A tryptophan on an exposed strand, with a glutamate and a phenylalanine nearby, marked the site that this nanobody was modelled against. The target was a BON domain-containing protein from an unclassified Methylobacterium, and the sequence used may be a single domain of it. The structures and effects described here all came from computational prediction, and none was measured in an assay.

Target sequence: MAKNSSGSRGKTNPEIEPAYRALVLGKDGSLVGSVRLDSRNDEEACARAKALVDGHAIELWQGVRFIEHFPMGD

Starting nanobody (VHH, 118 residues): QVQLVESGGGLVRPGGSLRLSCAASGSSISGYVMGWYRQAPGKQRELVARISEYGTTAYADSVKGRFTISRDNAKNAVYLQMNSLKPEDTAVYYCNAVERTEDYYQYWGQGTQVTVSS

Predicted complex (target, then binder):
Amino acid sequence: MAKNSSGSRGKTNPEIEPAYRALVLGKDGSLVGSVRLDSRNDEEACARAKALVDGHAIELWQGVRFIEHFPMGD
Amino acid sequence: QVQLVESGGGLVRPGGSLRLSCAASGSSISGYVMGWYRQAPGKQRELVARISEYGTTAYADSVKGRFTISRDNAKNAVYLQMNSLKPEDTAVYYCNAVERTEDYYQYWGQGTQVTVSS
């Protein structure tokens, strides 16, 4: 089994790609909850995270990779 | 685990500049995604800037082109250079660290006040 990412030179990688997560934020920026998104790419994940904005700001992450902060609409 | 202390806030006139610093202790920041948030009275705390452990940055639309986040892992510090300041930038600015875990543990500083007024 050998799925190497682009830019890798000759390494085997077990494919462990973290799921997208939409972090639900409270008024003080604290984490109130999170929602796992089974999205295929950043564009799809952003659309789904943006649709979750409802009274709370949403931060979209994939593992340690921060993608986008969607503010509450007020 | 990590403790964060902000400094560099103050009173500045519109168009001015400030540089905020965030000194970290207790753990190296090299394993954290660092950020700056701000909160004005009565408003939700909002993201200003983030910087990944690899140096990749992201900014709120309202500050793009005016603010620059940077990190210096050797000094265990994060900075926010704030240029072309506007009255709407007035807020308490908080340093934030997010640990790479499935819980996304957050650590916050106590904040530093930035006031932009004529």

Residues are numbered sequentially along each chain, with no antibody numbering scheme. In the starting model, the target's Trp61 was surrounded by the binder's Val33 (CDR1), Arg50 (CDR2), Val98 and Tyr104 (both CDR3). The target's Glu59 paired with Arg50 and accepted a hydrogen bond from the binder's Tyr37, while the target's Phe66 lay against the binder's Leu47, Arg50 and Ala58. The binder's Gln44, Arg45, Gln106 and Trp108 met the target loop running from Gly26 to Gly29, largely through that loop's backbone.

A script chose the edits, all of them in the binder. Each trial was built on and compared with the template, meaning the best design up to that point.

Trial 1, T101D, was predicted to be damaging. Thr101 sat in CDR3 and had no steady contact with the target, yet with aspartate there the nanobody could not be placed with confidence. The contacts did not explain this. Trading a β-branched side chain for a charged one may have changed the preferred shape of a loop that carried several interface residues.

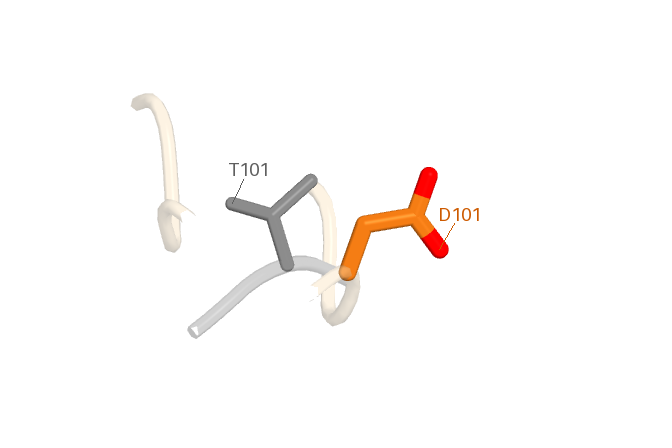
T101D overlaid on the template's pose, with no target residue near enough to draw; in the close-ups the old side chain is gray, the new one orange and the target's residues blue. Here and below, any dashes link polar atoms that lie close in one sampled model; the description keeps to bonds found in a majority of the models.

In trial 2, R50I, computed binding went down and no reliable pose remained. Arg50 had done two jobs, forming a salt bridge with the target's Glu59 and lying against its Trp61 and Phe66. Arginine suits such a spot because its long chain and flat guanidinium group can rest on aromatic rings while the charge reaches a carboxylate. Isoleucine offered a nonpolar surface but had neither the reach nor the charge.

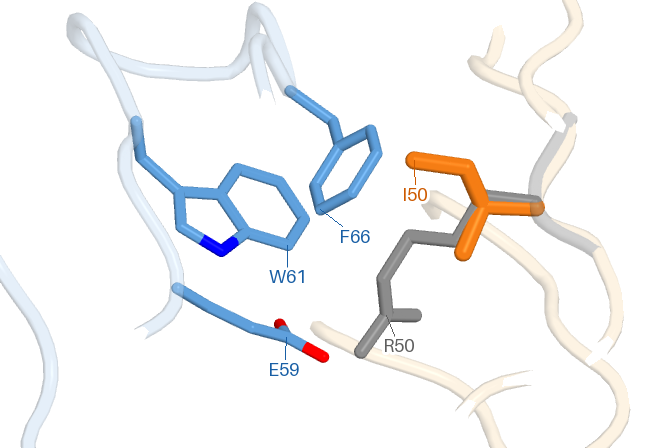
R50I overlaid on the template's pose, with the target's Glu59, Trp61 and Phe66.

Trial 3 made the edit V98L, which was predicted to destabilize the complex. Val98 of CDR3 had rested against the target's Trp61, and the leucine variant had no dependable binding position. Both residues are hydrophobic, so the likely difficulty was shape: leucine is longer and branches one carbon farther out, and the space beside the indole ring may have been too tight for it.

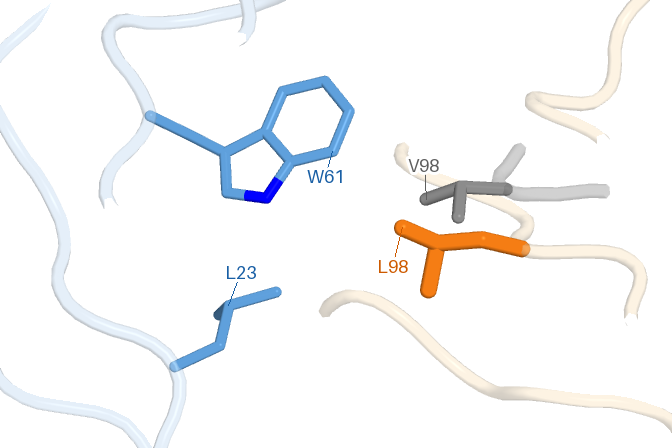
V98L beside the target's Leu23 and Trp61.

With V33L/E53S in trial 4, computed binding went down. Val33 had been another of the binder's contacts with the target's Trp61, whereas Glu53 in CDR2 only grazed the target's Val64. The variant's placement was uncertain. Crowding at the tryptophan would echo trial 3, but the loss of the acidic side chain could also have mattered, and neither edit was tested alone.

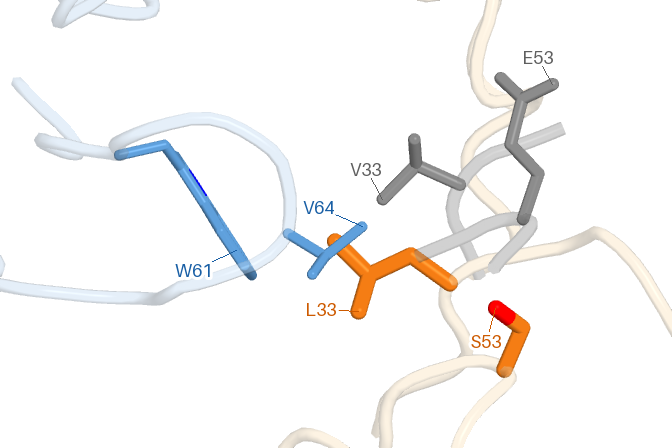
V33L/E53S with the target's Trp61 and Val64.

R50A, in trial 5, was predicted to be damaging. Cutting the arginine back to a methyl group removed the charge that paired with the target's Glu59, along with most of the surface that had covered Trp61 and Phe66. No convincing pose was found. Since alanine is too small to crowd anything, the result suggested that the arginine itself was needed, and that trial 2 was more than a poor fit of isoleucine.

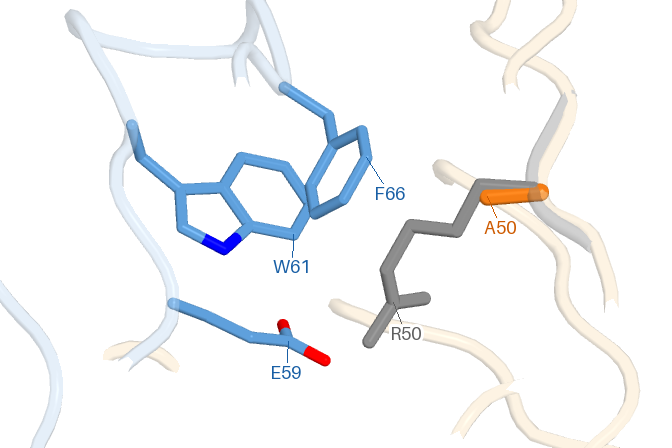
R50A overlaid on the template's pose, with the target's Glu59, Trp61 and Phe66.

Trial 6 combined R50Q/D103E and was predicted to destabilize the complex. Glutamine can donate hydrogen bonds, but it is neutral and shorter than arginine, so it could not reproduce the salt bridge to the target's Glu59. Asp103 in CDR3 had only brushed the target's Leu31, and glutamate kept its charge. The variant did not settle into a clear pose. Earlier results made position 50 the likelier cause, though the two effects were not separated.

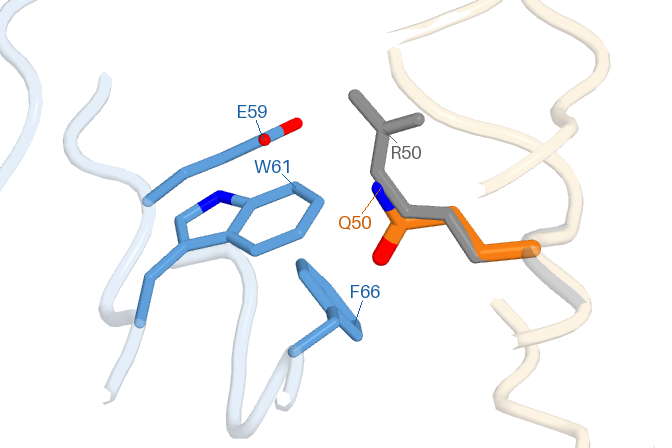
The R50Q edit overlaid on the template's pose, with the target's Glu59, Trp61 and Phe66.

Computed binding went down with Q106A in trial 7. Gln106, near the end of CDR3, had formed a hydrogen bond with the backbone of the target's Gly29. Glycine leaves its backbone accessible, which makes it a good partner for a long side chain with an amide tip. Alanine could neither span the gap nor make that bond, and the binder's position became uncertain.

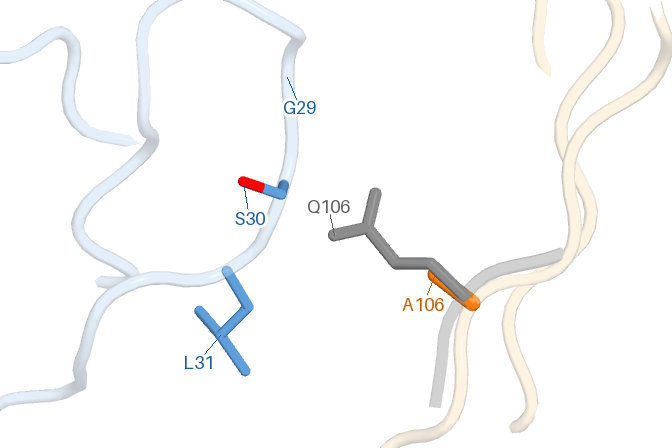
Q106A overlaid on the template's pose, with the target's Gly29, Ser30 and Leu31.

In trial 8, Y104E was predicted to be damaging. Tyr104 had the broadest reach of any CDR3 residue: it lay against the target's Arg21, Leu23, Trp61 and Gly63 and hydrogen-bonded to the Gly63 backbone. Glutamate might in principle have paired with Arg21, but no trustworthy pose emerged. The patch probably needed a wide ring to cover the leucine and tryptophan, where a carboxylate would be costly to bury.

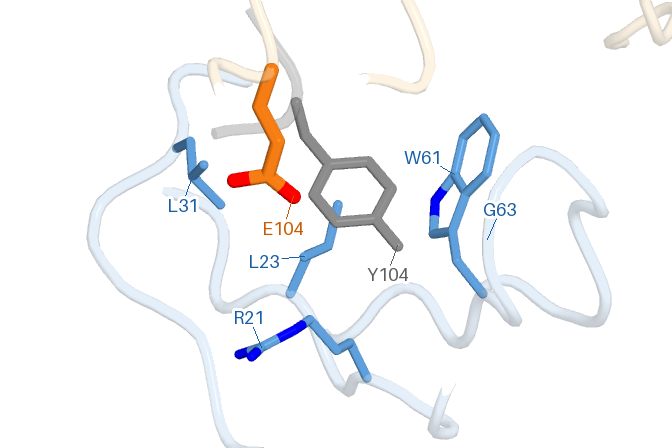
Y104E overlaid on the template's pose, with the target's Arg21, Leu23, Leu31, Trp61 and Gly63.

Trial 9, S52D/Y54E, was predicted to stabilize the complex by a large margin, and this variant became the template. Neither CDR2 position made steady contact with the target before or after the edits. Elsewhere, the binder's Glu102 came to rest against the target's Gly63, while Arg45 lost its packing on the target's Gly29 and Arg50 its packing on Trp61. These small shifts did not account for so large a gain. The two added negative charges may have acted at a distance or changed how CDR2 sat, and the credit could not be divided between them.

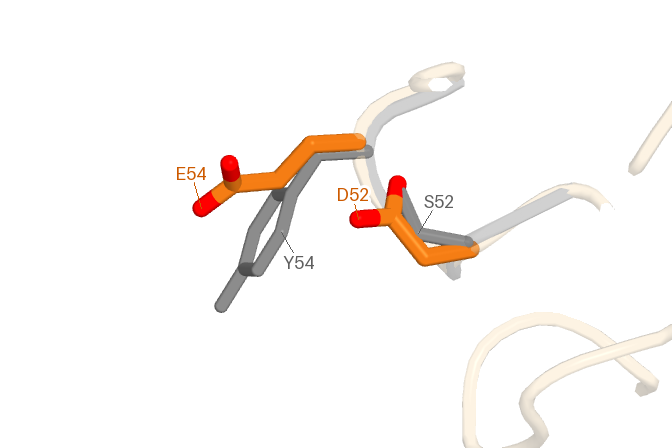
S52D/Y54E with the two binders overlaid and no target residue near enough to draw.

Q106M, made on this template in trial 10, was predicted to destabilize the complex. Methionine gave up the hydrogen bond to the backbone of the target's Gly29 and made only glancing contact with its Leu23, Leu25, Gly29 and Glu59. The binder's Arg50 regained its contact with the target's Trp61, but that did not compensate. Methionine roughly matches glutamine in length, so together with the alanine result this pointed to the polar amide as the useful part of Gln106.

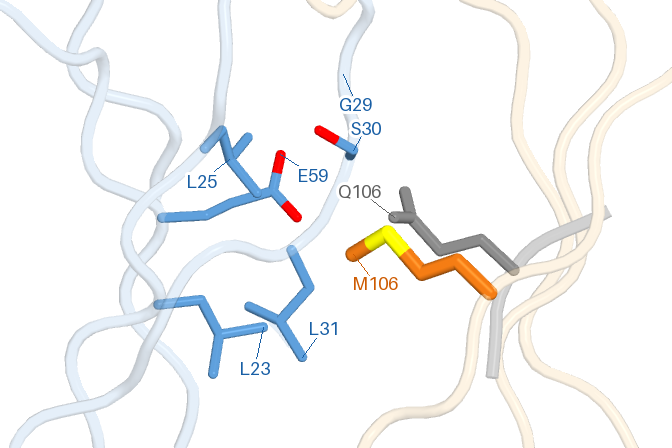
Q106M with the target's Leu23, Leu25, Gly29, Ser30, Leu31 and Glu59.

In trial 11, G55D, computed binding went up, and the edit joined S52D/Y54E in the template. Neither the glycine nor the aspartate had a steady contact with the target, so the contacts gave no reason for the gain. CDR2 now held four acidic residues in a row, from Asp52 to Asp55. As in trial 9, an electrostatic effect was possible, as was a restriction of the loop's movement once the flexible glycine was gone.

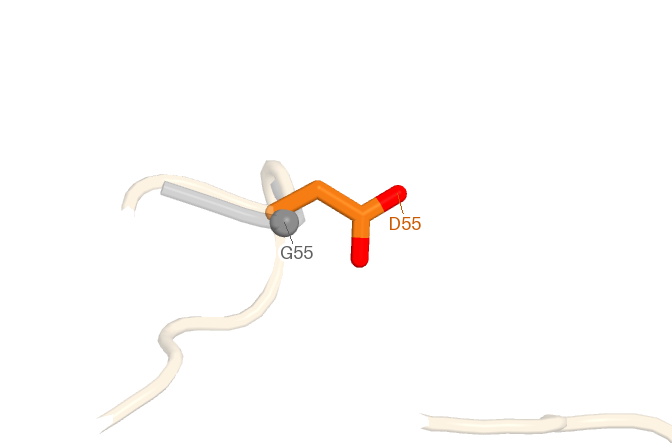
G55D, with no target residue near enough to draw.

Trial 12, R50A/D103P, was predicted to be severely damaging. In this template the binder's Arg50 still bridged to the target's Glu59 and lay against Phe66, and Asp103 still skimmed the target's Leu31. The variant could not be placed reliably. Alanine at position 50 had already been harmful alone, and proline may have added to the harm by constraining the backbone just before Tyr104. The acidic CDR2 did not rescue the pair.

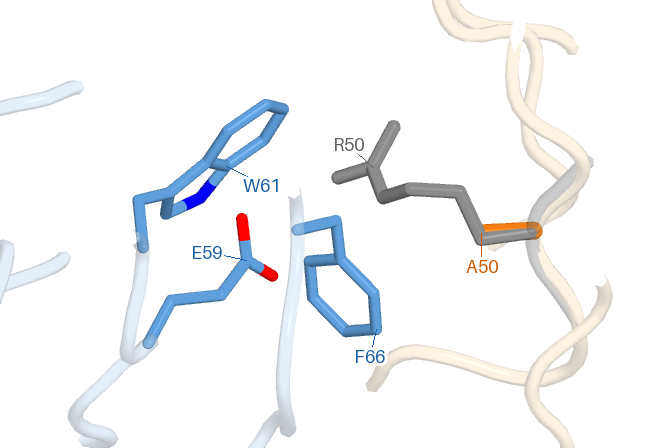
The R50A edit overlaid on the template's pose, with the target's Glu59, Trp61 and Phe66.

With R50H/T101I in trial 13, computed binding went down sharply and the pose became uncertain. Histidine has a ring that might suit the target's Phe66, but it is short and mostly uncharged at neutral pH, making it a poor substitute in the salt bridge with Glu59. The binder's Thr101 by now made light contact with the target's Val64. This trial alone could not show which edit was responsible.

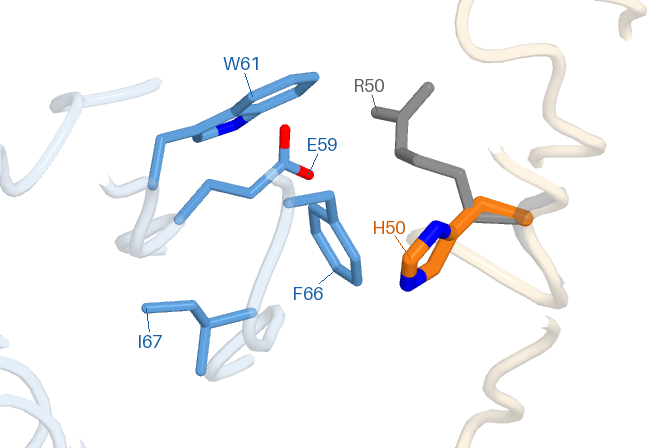
The R50H edit overlaid on the template's pose, with the target's Glu59, Trp61, Phe66 and Ile67.

R50N/V98I, in trial 14, was predicted to destabilize the complex greatly. Asparagine lacked the length and charge that had let Arg50 pair with the target's Glu59. Isoleucine kept the β-branch of Val98 but added a carbon next to the target's Trp61. No credible pose was obtained. The result was consistent with a tight space at position 98, but the loss of the arginine could have explained it entirely.

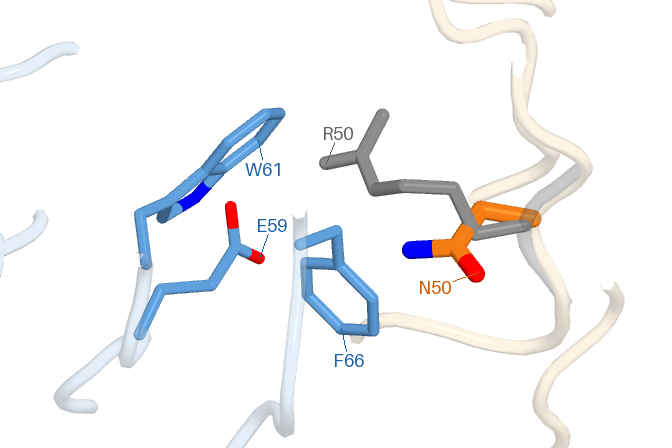
The R50N edit overlaid on the template's pose, with the target's Glu59, Trp61 and Phe66.

Trial 15 tested T101I alone, and computed binding went down steeply. The threonine's slight contact with the target's Val64 might have suggested room for a hydrophobic partner, yet the isoleucine variant had no well-defined pose. This edit could therefore have been enough to produce the loss in trial 13. Both aspartate and isoleucine had now fared badly here, which hinted that threonine's small size and hydroxyl group helped shape CDR3, although no contact showed how.

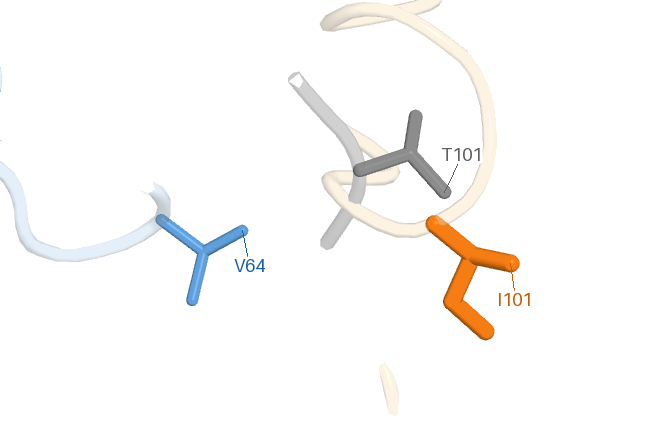
T101I overlaid on the template's pose, with the target's Val64.

In trial 16, E102T/Y104Q was predicted to be highly damaging. The edits replaced both binder residues that lay against the target's Gly63, and the nanobody's placement became unreliable. Glutamine could still offer a hydrogen bond, but it had no ring to spread over the target's Arg21, Leu23 and Trp61. That agreed with trial 8 in suggesting a need for the aromatic surface, while the separate effect of E102T remained unknown.

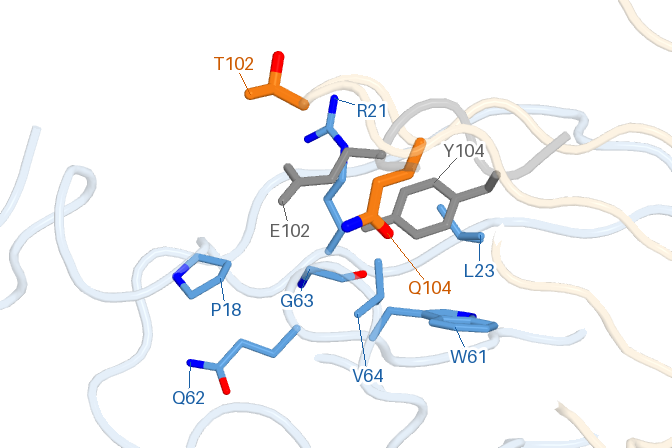
E102T/Y104Q with the target's Pro18, Arg21, Leu23, Trp61, Gln62, Gly63 and Val64.

Trial 17, R100L/T101N, was predicted to destabilize the complex. The binder kept its pose, with Leu100 lying against the target's Val64 as Arg100 had, and Asn101 touching it as lightly as Thr101 had. The binder's Gln106 even gained a hydrogen bond to the backbone of the target's Leu31. The contacts thus left the decline unexplained, and it could have come from either the lost charge or the replaced threonine.

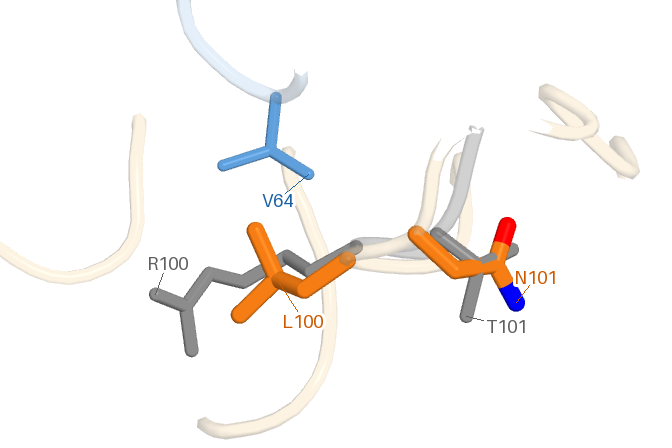
R100L/T101N beside the target's Val64.

The best design overall was the template from trial 11, carrying S52D/Y54E/G55D. Its computed binding was far better than that of the starting nanobody, and its interface was predicted with confidence.

Final sequence: QVQLVESGGGLVRPGGSLRLSCAASGSSISGYVMGWYRQAPGKQRELVARIDEEDTTAYADSVKGRFTISRDNAKNAVYLQMNSLKPEDTAVYYCNAVERTEDYYQYWGQGTQVTVSS

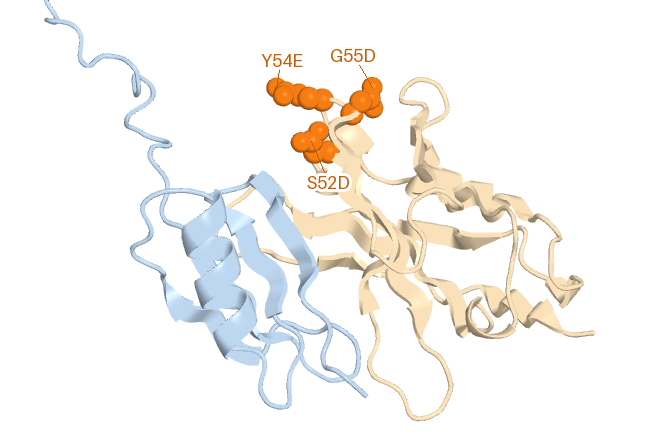
The whole final complex, with the target in pale blue, the binder in pale orange and the side chains that differ from the start as orange spheres.

For this target, the predictions favored keeping the central contacts as they were. Binder position 50 called for arginine, long and positive, to pair with the target's Glu59 and lie against Phe66. Position 104 called for a broad aromatic ring with a hydrogen-bonding tip, covering the target's Arg21, Leu23 and Trp61 and reaching the Gly63 backbone. Position 106 did best with an amide that could reach the backbone of the target's Gly29. Compact valines were preferred beside the target's Trp61, on direct evidence at position 98 and only from a paired edit at 33.

The framework supplied much of the remaining interface, although no trial tested it. In the final model, the binder's Tyr37 hydrogen-bonded to the target's Glu59, and Leu47 lay against the target's Phe66 and His69. The binder's Gln39, Gln44 and Arg45 bonded to the target's backbone from Leu25 to Asp28, and Trp108 covered the target's Gly29.

The predictions argued against shorter or neutral residues at 50, ringless residues at 104, nonpolar residues at 106, extra bulk at 98 and replacing Thr101, despite its slight contact. The only computed gains came from acidic side chains in CDR2, at 52 and 54 together and then at 55, all outside the direct contacts.